# Interface mutations in a minibinder against a Flavobacterium DUF6916 protein

The binder covered a surface of the Flavobacterium DUF6916 domain-containing protein formed mainly by β-strands, bordered by loops and the N-terminal segment. This surface combined hydrophobic side chains, accessible backbone groups and several acidic residues.

Target sequence: MDITLLSVNNFNSLLNTIFVIKISEEVQLDAELISATEFNSYSPLERTPFSLVFRTQQKDEYYEQGIFTVIHPQEGNLELFLTPLGFDEVGMKYEAVFS

Starting binder, a helical protein of 80 residues: HDTPEEKRKKAEIKKLKPEAYGLFREIMKIVYAEKDLDKAHEIRREGQMLMNIIANSNEAKFYERVKQNVQGLKEIIKNN

Predicted structure:
Amino acid sequence: MDITLLSVNNFNSLLNTIFVIKISEEVQLDAELISATEFNSYSPLERTPFSLVFRTQQKDEYYEQGIFTVIHPQEGNLELFLTPLGFDEVGMKYEAVFS
Amino acid sequence: HDTPEEKRKKAEIKKLKPEAYGLFREIMKIVYAEKDLDKAHEIRREGQMLMNIIANSNEAKFYERVKQNVQGLKEIIKNN
């Protein structure tokens, strides 16, 4: 799938559903898609940039930024660059930014 | 069944991904040192966008796009 063809609308219906983040062959994390938000940008891009935030159940550990396979059971998978944003009351949040 | 050229392009993409990681790590040093929080946010998101395209670009047909996005990471560092 070509990630440059996706928009925030592809993810709106997936809000609050559970994805799997593959950290490694041995480590996978369940993560809820908790936001899908367009943001203003100076870019002359054909698409409005947007971000996705995924939240795991991790309480005191997290993984550094990296390219991970992110899997939805019905929609399939993508390779996403995720960066850690910080913990909330539930767990660690990770962001992917689309242009 | 890849042609020799397609195999070469896929191999080059595989080499460019570790380079991109290193460049993004340098970008994050710039981001953490930046006192203007709005500017820091913009720099981070620019880097994240470029990395995300690179992350999902594994086929030989994306070779030029990967090279262009790696160059984009270098330009962020140069300009900041």

All structures were modeled, and the effects on binding are predictions that have not been tested experimentally. Each step mutated the template, meaning the best design up to that point, and was compared with it. Residues belong to the binder unless identified as the target's.

## Helix 2 and its flanks

Step 1 introduced R44K in helix 2, where the arginine formed a salt bridge with target E95. The mutation was predicted to stabilize the complex greatly. K44 only grazed target T83, while N52 gained packing against target I3 and N56 lost a hydrogen bond to the backbone of target E79. These contacts did not readily explain the gain. R44K was carried forward.

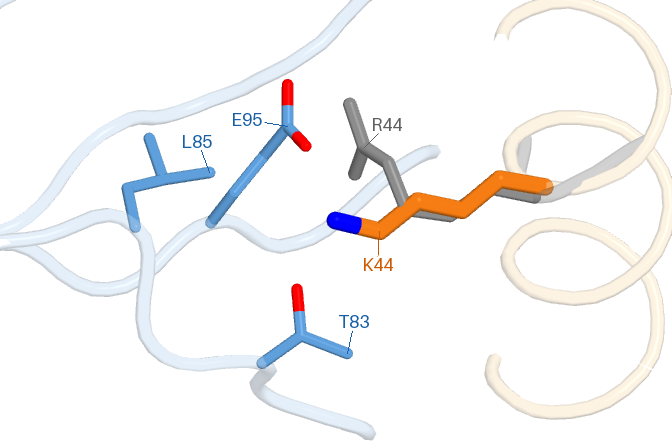
R44K beside target T83, L85 and E95, with the old side chain in gray, the new one in orange and target residues in blue. Throughout, dashed lines are the polar contacts of just the one model drawn; the text follows the consensus of the predictions, so the two can differ.

In step 2, N56Y replaced an asparagine that hydrogen-bonded to the backbone of target M1 and I3 and rested against the latter. Strong destabilization was predicted. The tyrosine reached target I3, L80 and F81, but the binder shifted and Q48 lost its contacts with target T83. The ring may have been too large for the original arrangement.

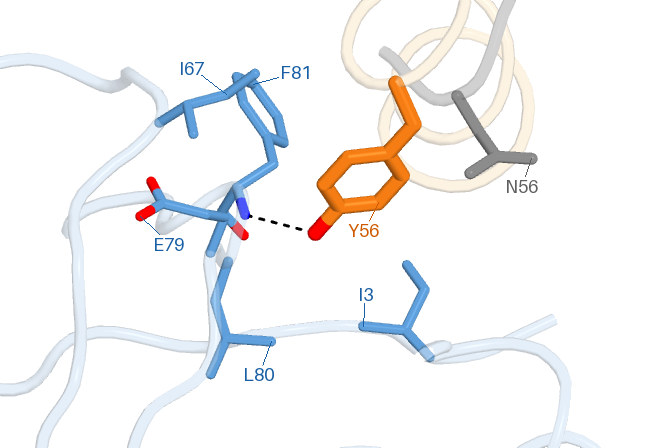
N56Y with target I3, I67, E79, L80 and F81, the old binder superimposed on the new pose.

Step 3, R45L/N56G, changed the same asparagine along with an arginine that lay against target F39 and paired with target E95. The combination was predicted to stabilize the complex and became the template. L45 contacted target F39 and V97, and G56 formed a backbone-to-backbone hydrogen bond with target E79. Leucine plausibly suited the nonpolar patch while glycine allowed a close approach, but their contributions were not separated.

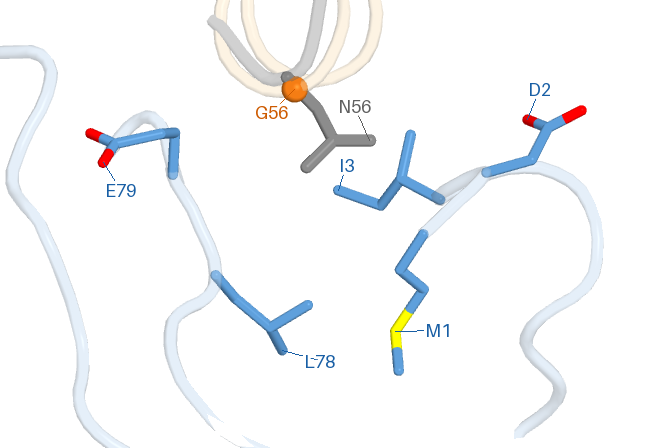
N56G with target M1, D2, I3, L78 and E79.

N58D/F62R, in step 4, altered a loop residue that brushed target E79 and a helix 3 residue that leaned on target D2. The pair was predicted to destabilize the complex severely, and no reliable binding pose emerged. Charge repulsion near target E79 or loss of the aromatic contact could have contributed.

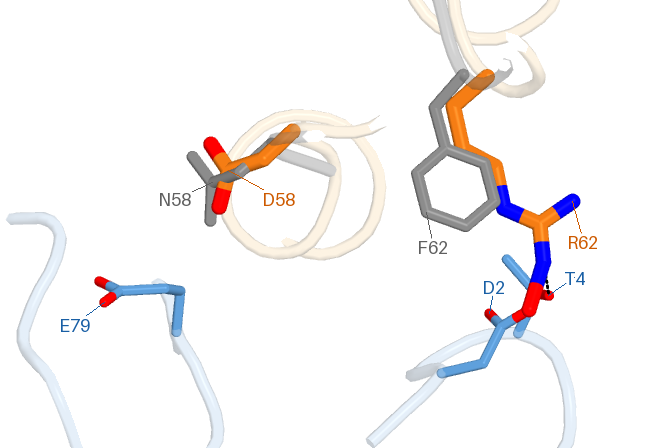
N58D/F62R with target D2, T4 and E79.

Step 5 placed E42H at a helix 2 position with no persistent target contact. Predicted stability was essentially unchanged, and the template was retained. H42 touched target Y42, a peripheral contact that apparently added little.

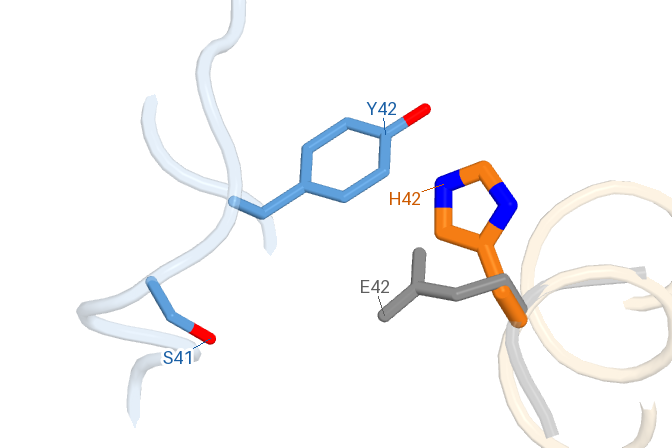
E42H with target S41 and Y42.

## Helices 1 and 2 over the target strands

In step 6, M51V replaced a helix 2 methionine lying against target F81. A large destabilization was predicted, and the binder could not be placed with confidence. The shorter, β-branched valine may have reached the ring poorly and fitted the helix less well.

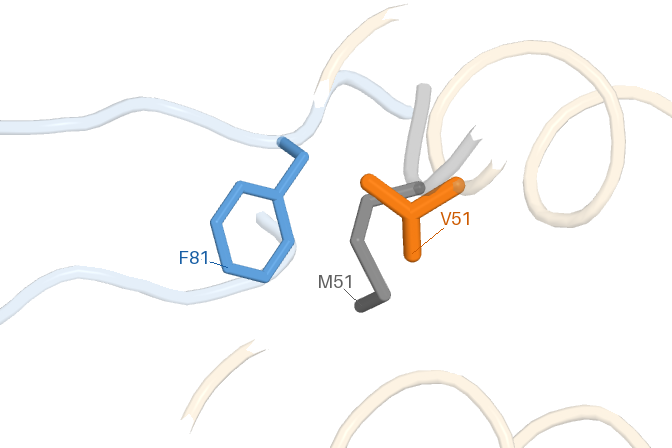
M51V with target F81.

Step 7 made F24H/R25P in helix 1, where F24 contacted target Q65, F81 and T83, and R25 skimmed target Q65. The change was predicted to destabilize the complex. H24 hydrogen-bonded to target Q65 and still met target F81, but no longer packed against target T83; P25 had no lasting contact. Either the more polar ring or proline in the helix could have been responsible.

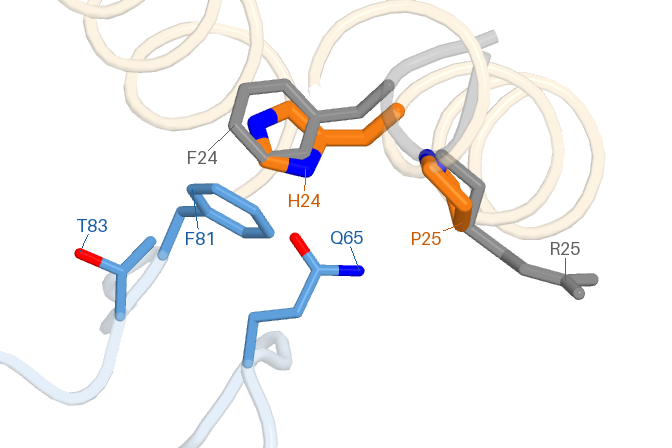
F24H/R25P with target Q65, F81 and T83.

Step 8, F24L/M49L, mutated the same phenylalanine and a methionine that rested on target P49, V97 and S99. Modeling indicated marked destabilization and gave no dependable pose. Both positions remained hydrophobic, suggesting that shape or reach mattered at one or both.

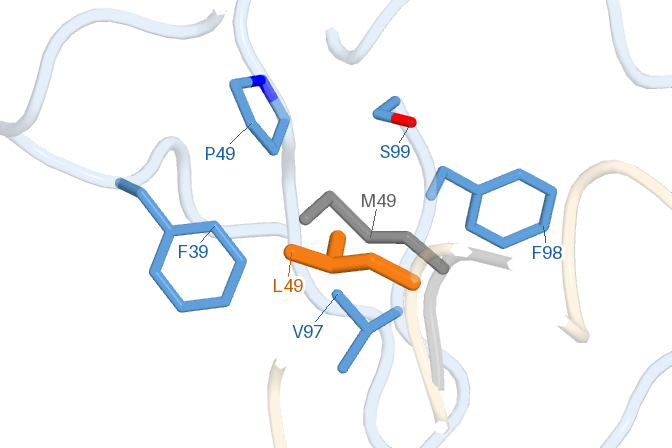
M49L with target F39, P49, V97, F98 and S99.

M51G, in step 9, removed the methionine side chain that met target F81. It was predicted to destabilize the complex, though less than valine had. G51 scarcely reached that ring, while N52 gained packing against it and R25 formed a salt bridge with target E64. Lost methionine packing probably hurt both variants, with glycine perhaps leaving more room for compensation.

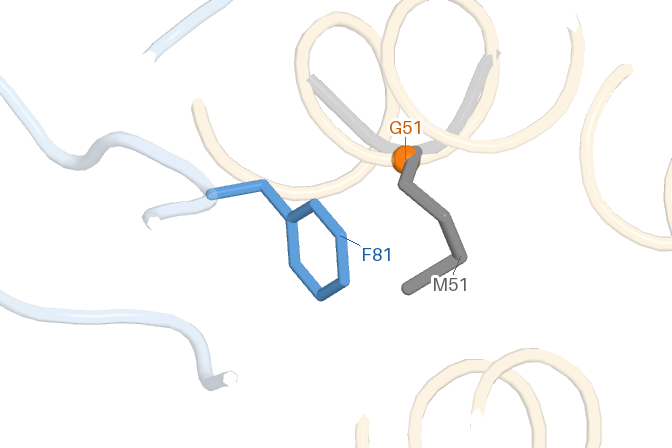
M51G with target F81.

Step 10 introduced Y21L in helix 1, where the tyrosine covered target G66 and F81. The complex was predicted to be stabilized, and the mutation entered the template. L21 kept both contacts and added target I67, although R65 lost a hydrogen bond to target T4. A side chain smaller than tyrosine may have been easier to accommodate here.

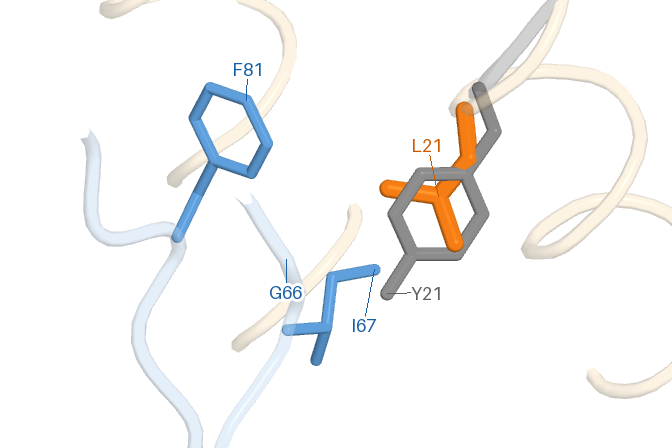
Y21L with target G66, I67 and F81.

In step 11, N52I replaced an asparagine that hydrogen-bonded to the backbone of target F81 and V97 and also packed against the latter. The predicted effect was destabilizing. I52 contacted target I3, L80, V97 and F98, but the G56 bond to target E79 and the R65 salt bridge to target D2 disappeared. Added nonpolar contact apparently could not replace an amide that satisfied the target's backbone groups.

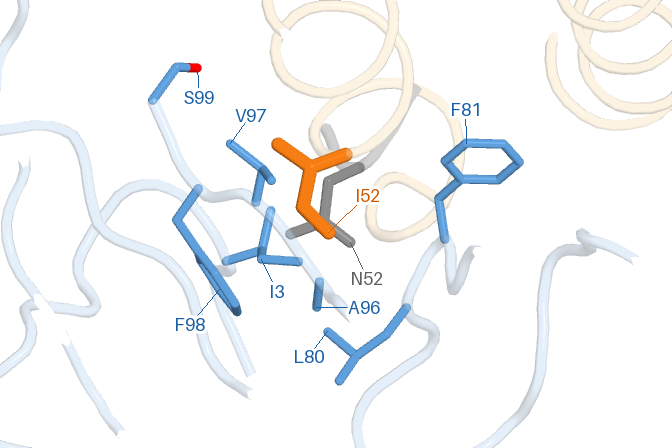
N52I with target I3, L80, F81, A96, V97, F98 and S99.

Step 12 made R25P alone, at the arginine that lightly touched target Q65. The mutation was predicted to be neutral and was not kept. Proline made similarly marginal contact. This tolerance pointed to F24H as the likelier cause of the loss in step 7, although the template had since changed.

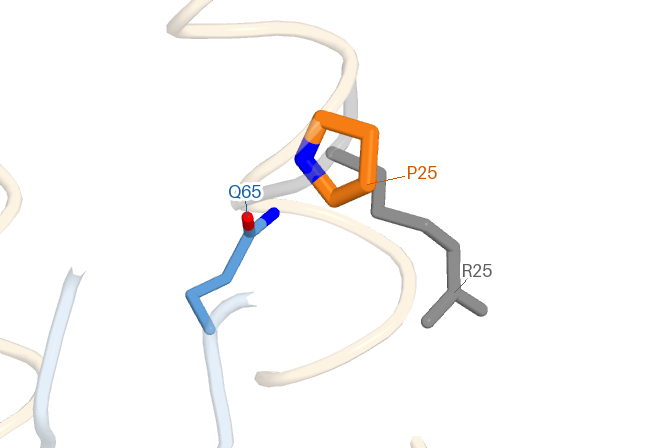
R25P with target Q65.

L21S, in step 13, replaced the leucine resting on target G66, I67 and F81. Predicted stability held roughly level, and leucine stayed in the template. S21 formed a backbone hydrogen bond to target Q65, while Q48 lost packing against target T83. Because serine served about as well, the gain in step 10 may have owed more to removing tyrosine than to leucine's packing.

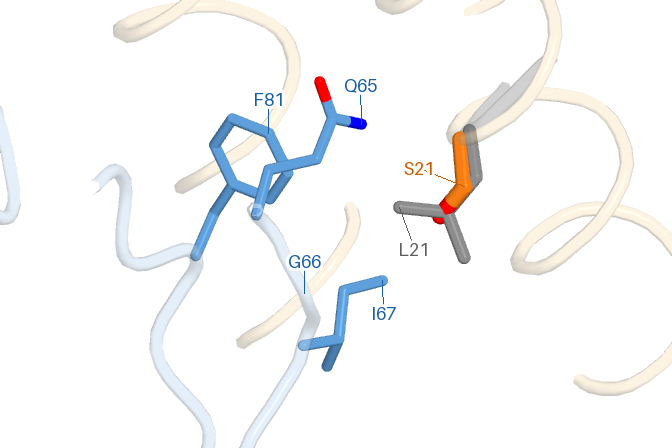
L21S with target Q65, G66, I67 and F81.

Step 14 combined M49D/I53V; M49 had contacted target P49, V97 and S99, and I53 had touched target T4. Together they were predicted to destabilize the complex. D49 hydrogen-bonded to target S99 but gave up the other contacts, and N52 lost packing against target V97. V53 still met target T4. A charge beside nonpolar residues was a plausible cause, though M49D was not examined alone.

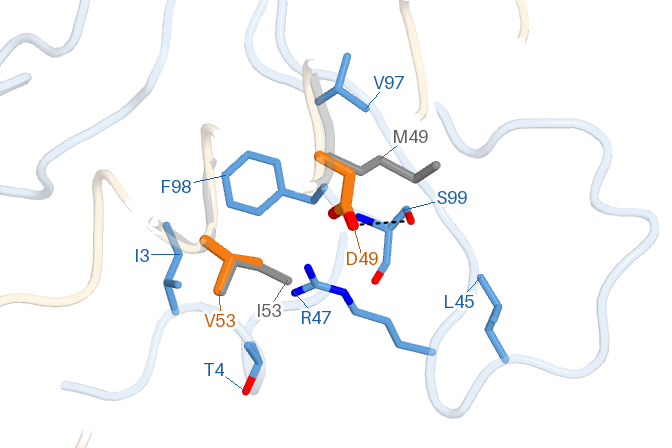
M49D/I53V with target I3, T4, L45, R47, V97, F98 and S99.

In step 15, R25K/Q48M changed the arginine near target Q65 and a glutamine that hydrogen-bonded to target T83 and E95 and lay against target T83 and V97. No appreciable change in stability was predicted, so the template stood. K25 remained marginal, while M48 packed against all of the glutamine's partners, possibly offsetting the lost hydrogen bonds.

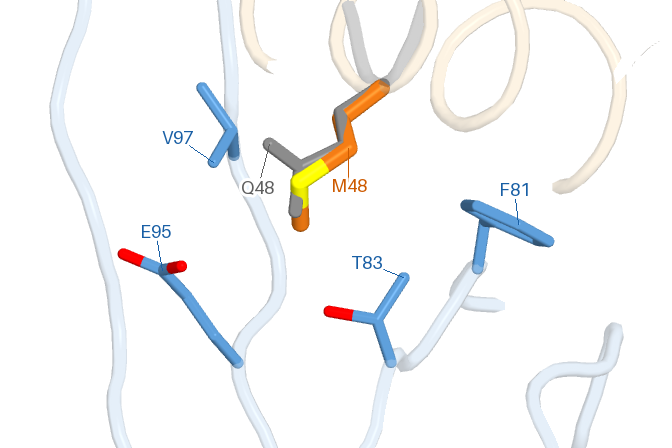
Q48M with target F81, T83, E95 and V97.

Step 16, F24W, enlarged the ring that contacted target Q65, F81 and T83. The variant was predicted to be about as stable as the template and was not adopted. W24 kept those partners and K17 gained a salt bridge with target E79, but L21 lost packing against target G66, as did Q48 against target T83. The site seemed to accept a larger aromatic without benefiting from it.

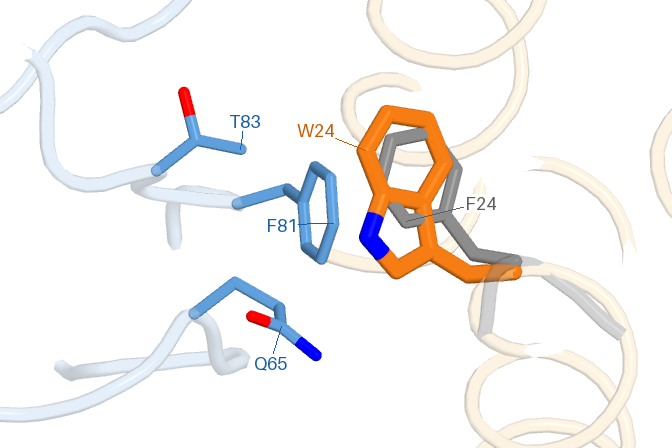
F24W with target Q65, F81 and T83.

## The two ends of helix 2

In step 17, A55M lengthened a side chain nestled among target I67, L80 and F81. It was predicted to destabilize the complex greatly, and no credible pose was obtained. Methionine probably exceeded the space available to the alanine methyl group.

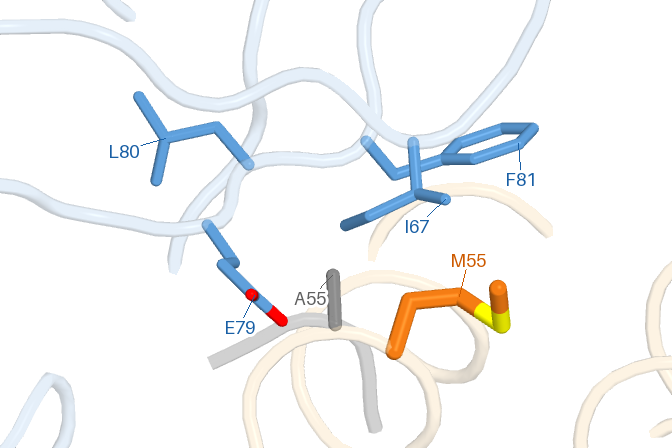
A55M with target I67, E79, L80 and F81.

Step 18, A55I/R65Q, changed that alanine and the helix 3 arginine paired with target D2. Severe destabilization was predicted. I55 retained only target I67, and Q65 merely grazed target P44. Despite new packing elsewhere, N52 and G56 lost their hydrogen bonds to target F81 and E79, respectively. Crowding at position 55 would agree with step 17, although the missing salt bridge may also have mattered.

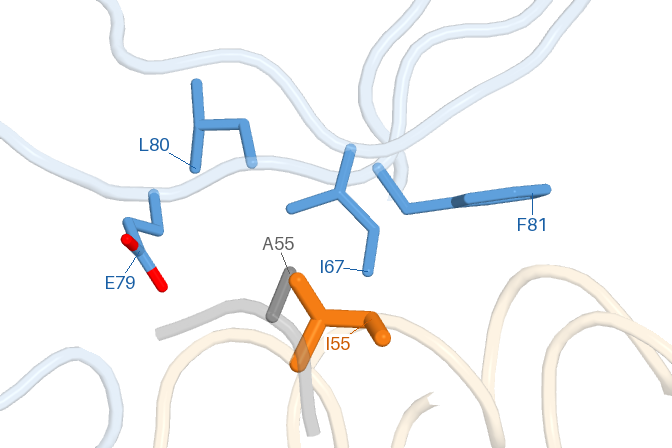
A55I with target I67, E79, L80 and F81.

D38E/H41K, in step 19, altered two residues early in helix 2 that made no sustained target contact. The predicted stability of the complex stayed much the same, and the template was kept. Neither new side chain engaged the target, which likely explained the neutral result.

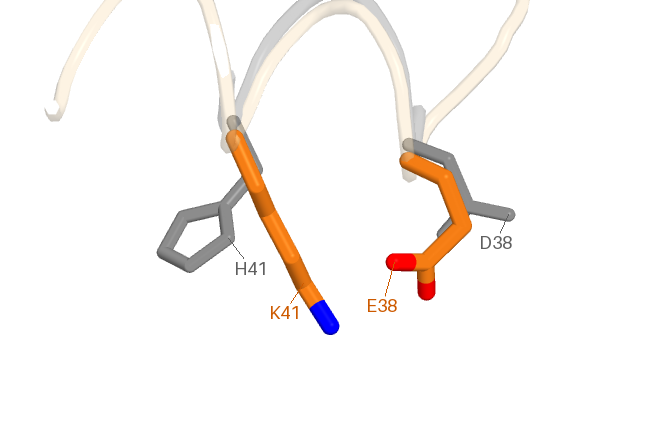
D38E/H41K, with no target residue close enough to be drawn.

## The interface as a whole

The best design was the template established in step 10, Y21L/R44K/R45L/N56G. Its complex was predicted to be far more stable than that of the starting binder, and its interface was modeled with confidence.

Final binder sequence: HDTPEEKRKKAEIKKLKPEALGLFREIMKIVYAEKDLDKAHEIKLEGQMLMNIIAGSNEAKFYERVKQNVQGLKEIIKNN

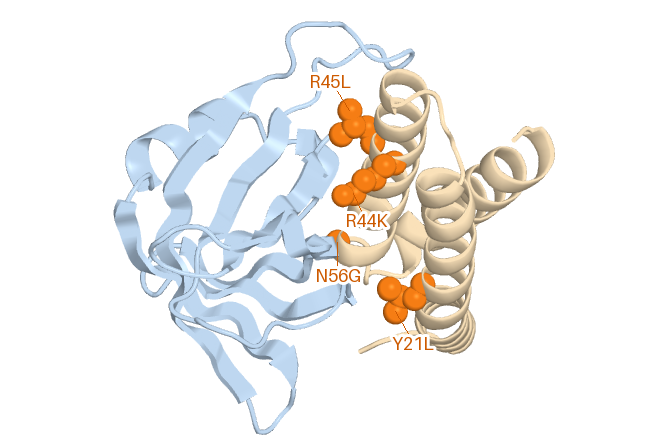
The whole final complex, with the target in pale blue, the binder in pale orange and side chains that differ from the start as orange spheres.

The predictions favored a closely fitted hydrophobic cover around target I67 and F81: phenylalanine or tryptophan at binder position 24, methionine at 51 and a small alanine at 55, with leucine or serine preferred to tyrosine at 21. Around target V97, they favored M49 for packing and N52 for hydrogen bonds to the strand backbone, while position 48 accepted glutamine or methionine. Lysine was strongly preferred to arginine at 44, for reasons the contacts left unclear, and L45 and G56 were favored as a pair. F62 and R65 engaged target D2, but each was changed only alongside another residue, leaving its individual importance uncertain.

Changes at positions 25, 38, 41 and 42 offered little. The predictions argued against adding bulk at 55 or 56, shortening M51, and exchanging the hydrogen bonds of N52 for hydrophobic contact.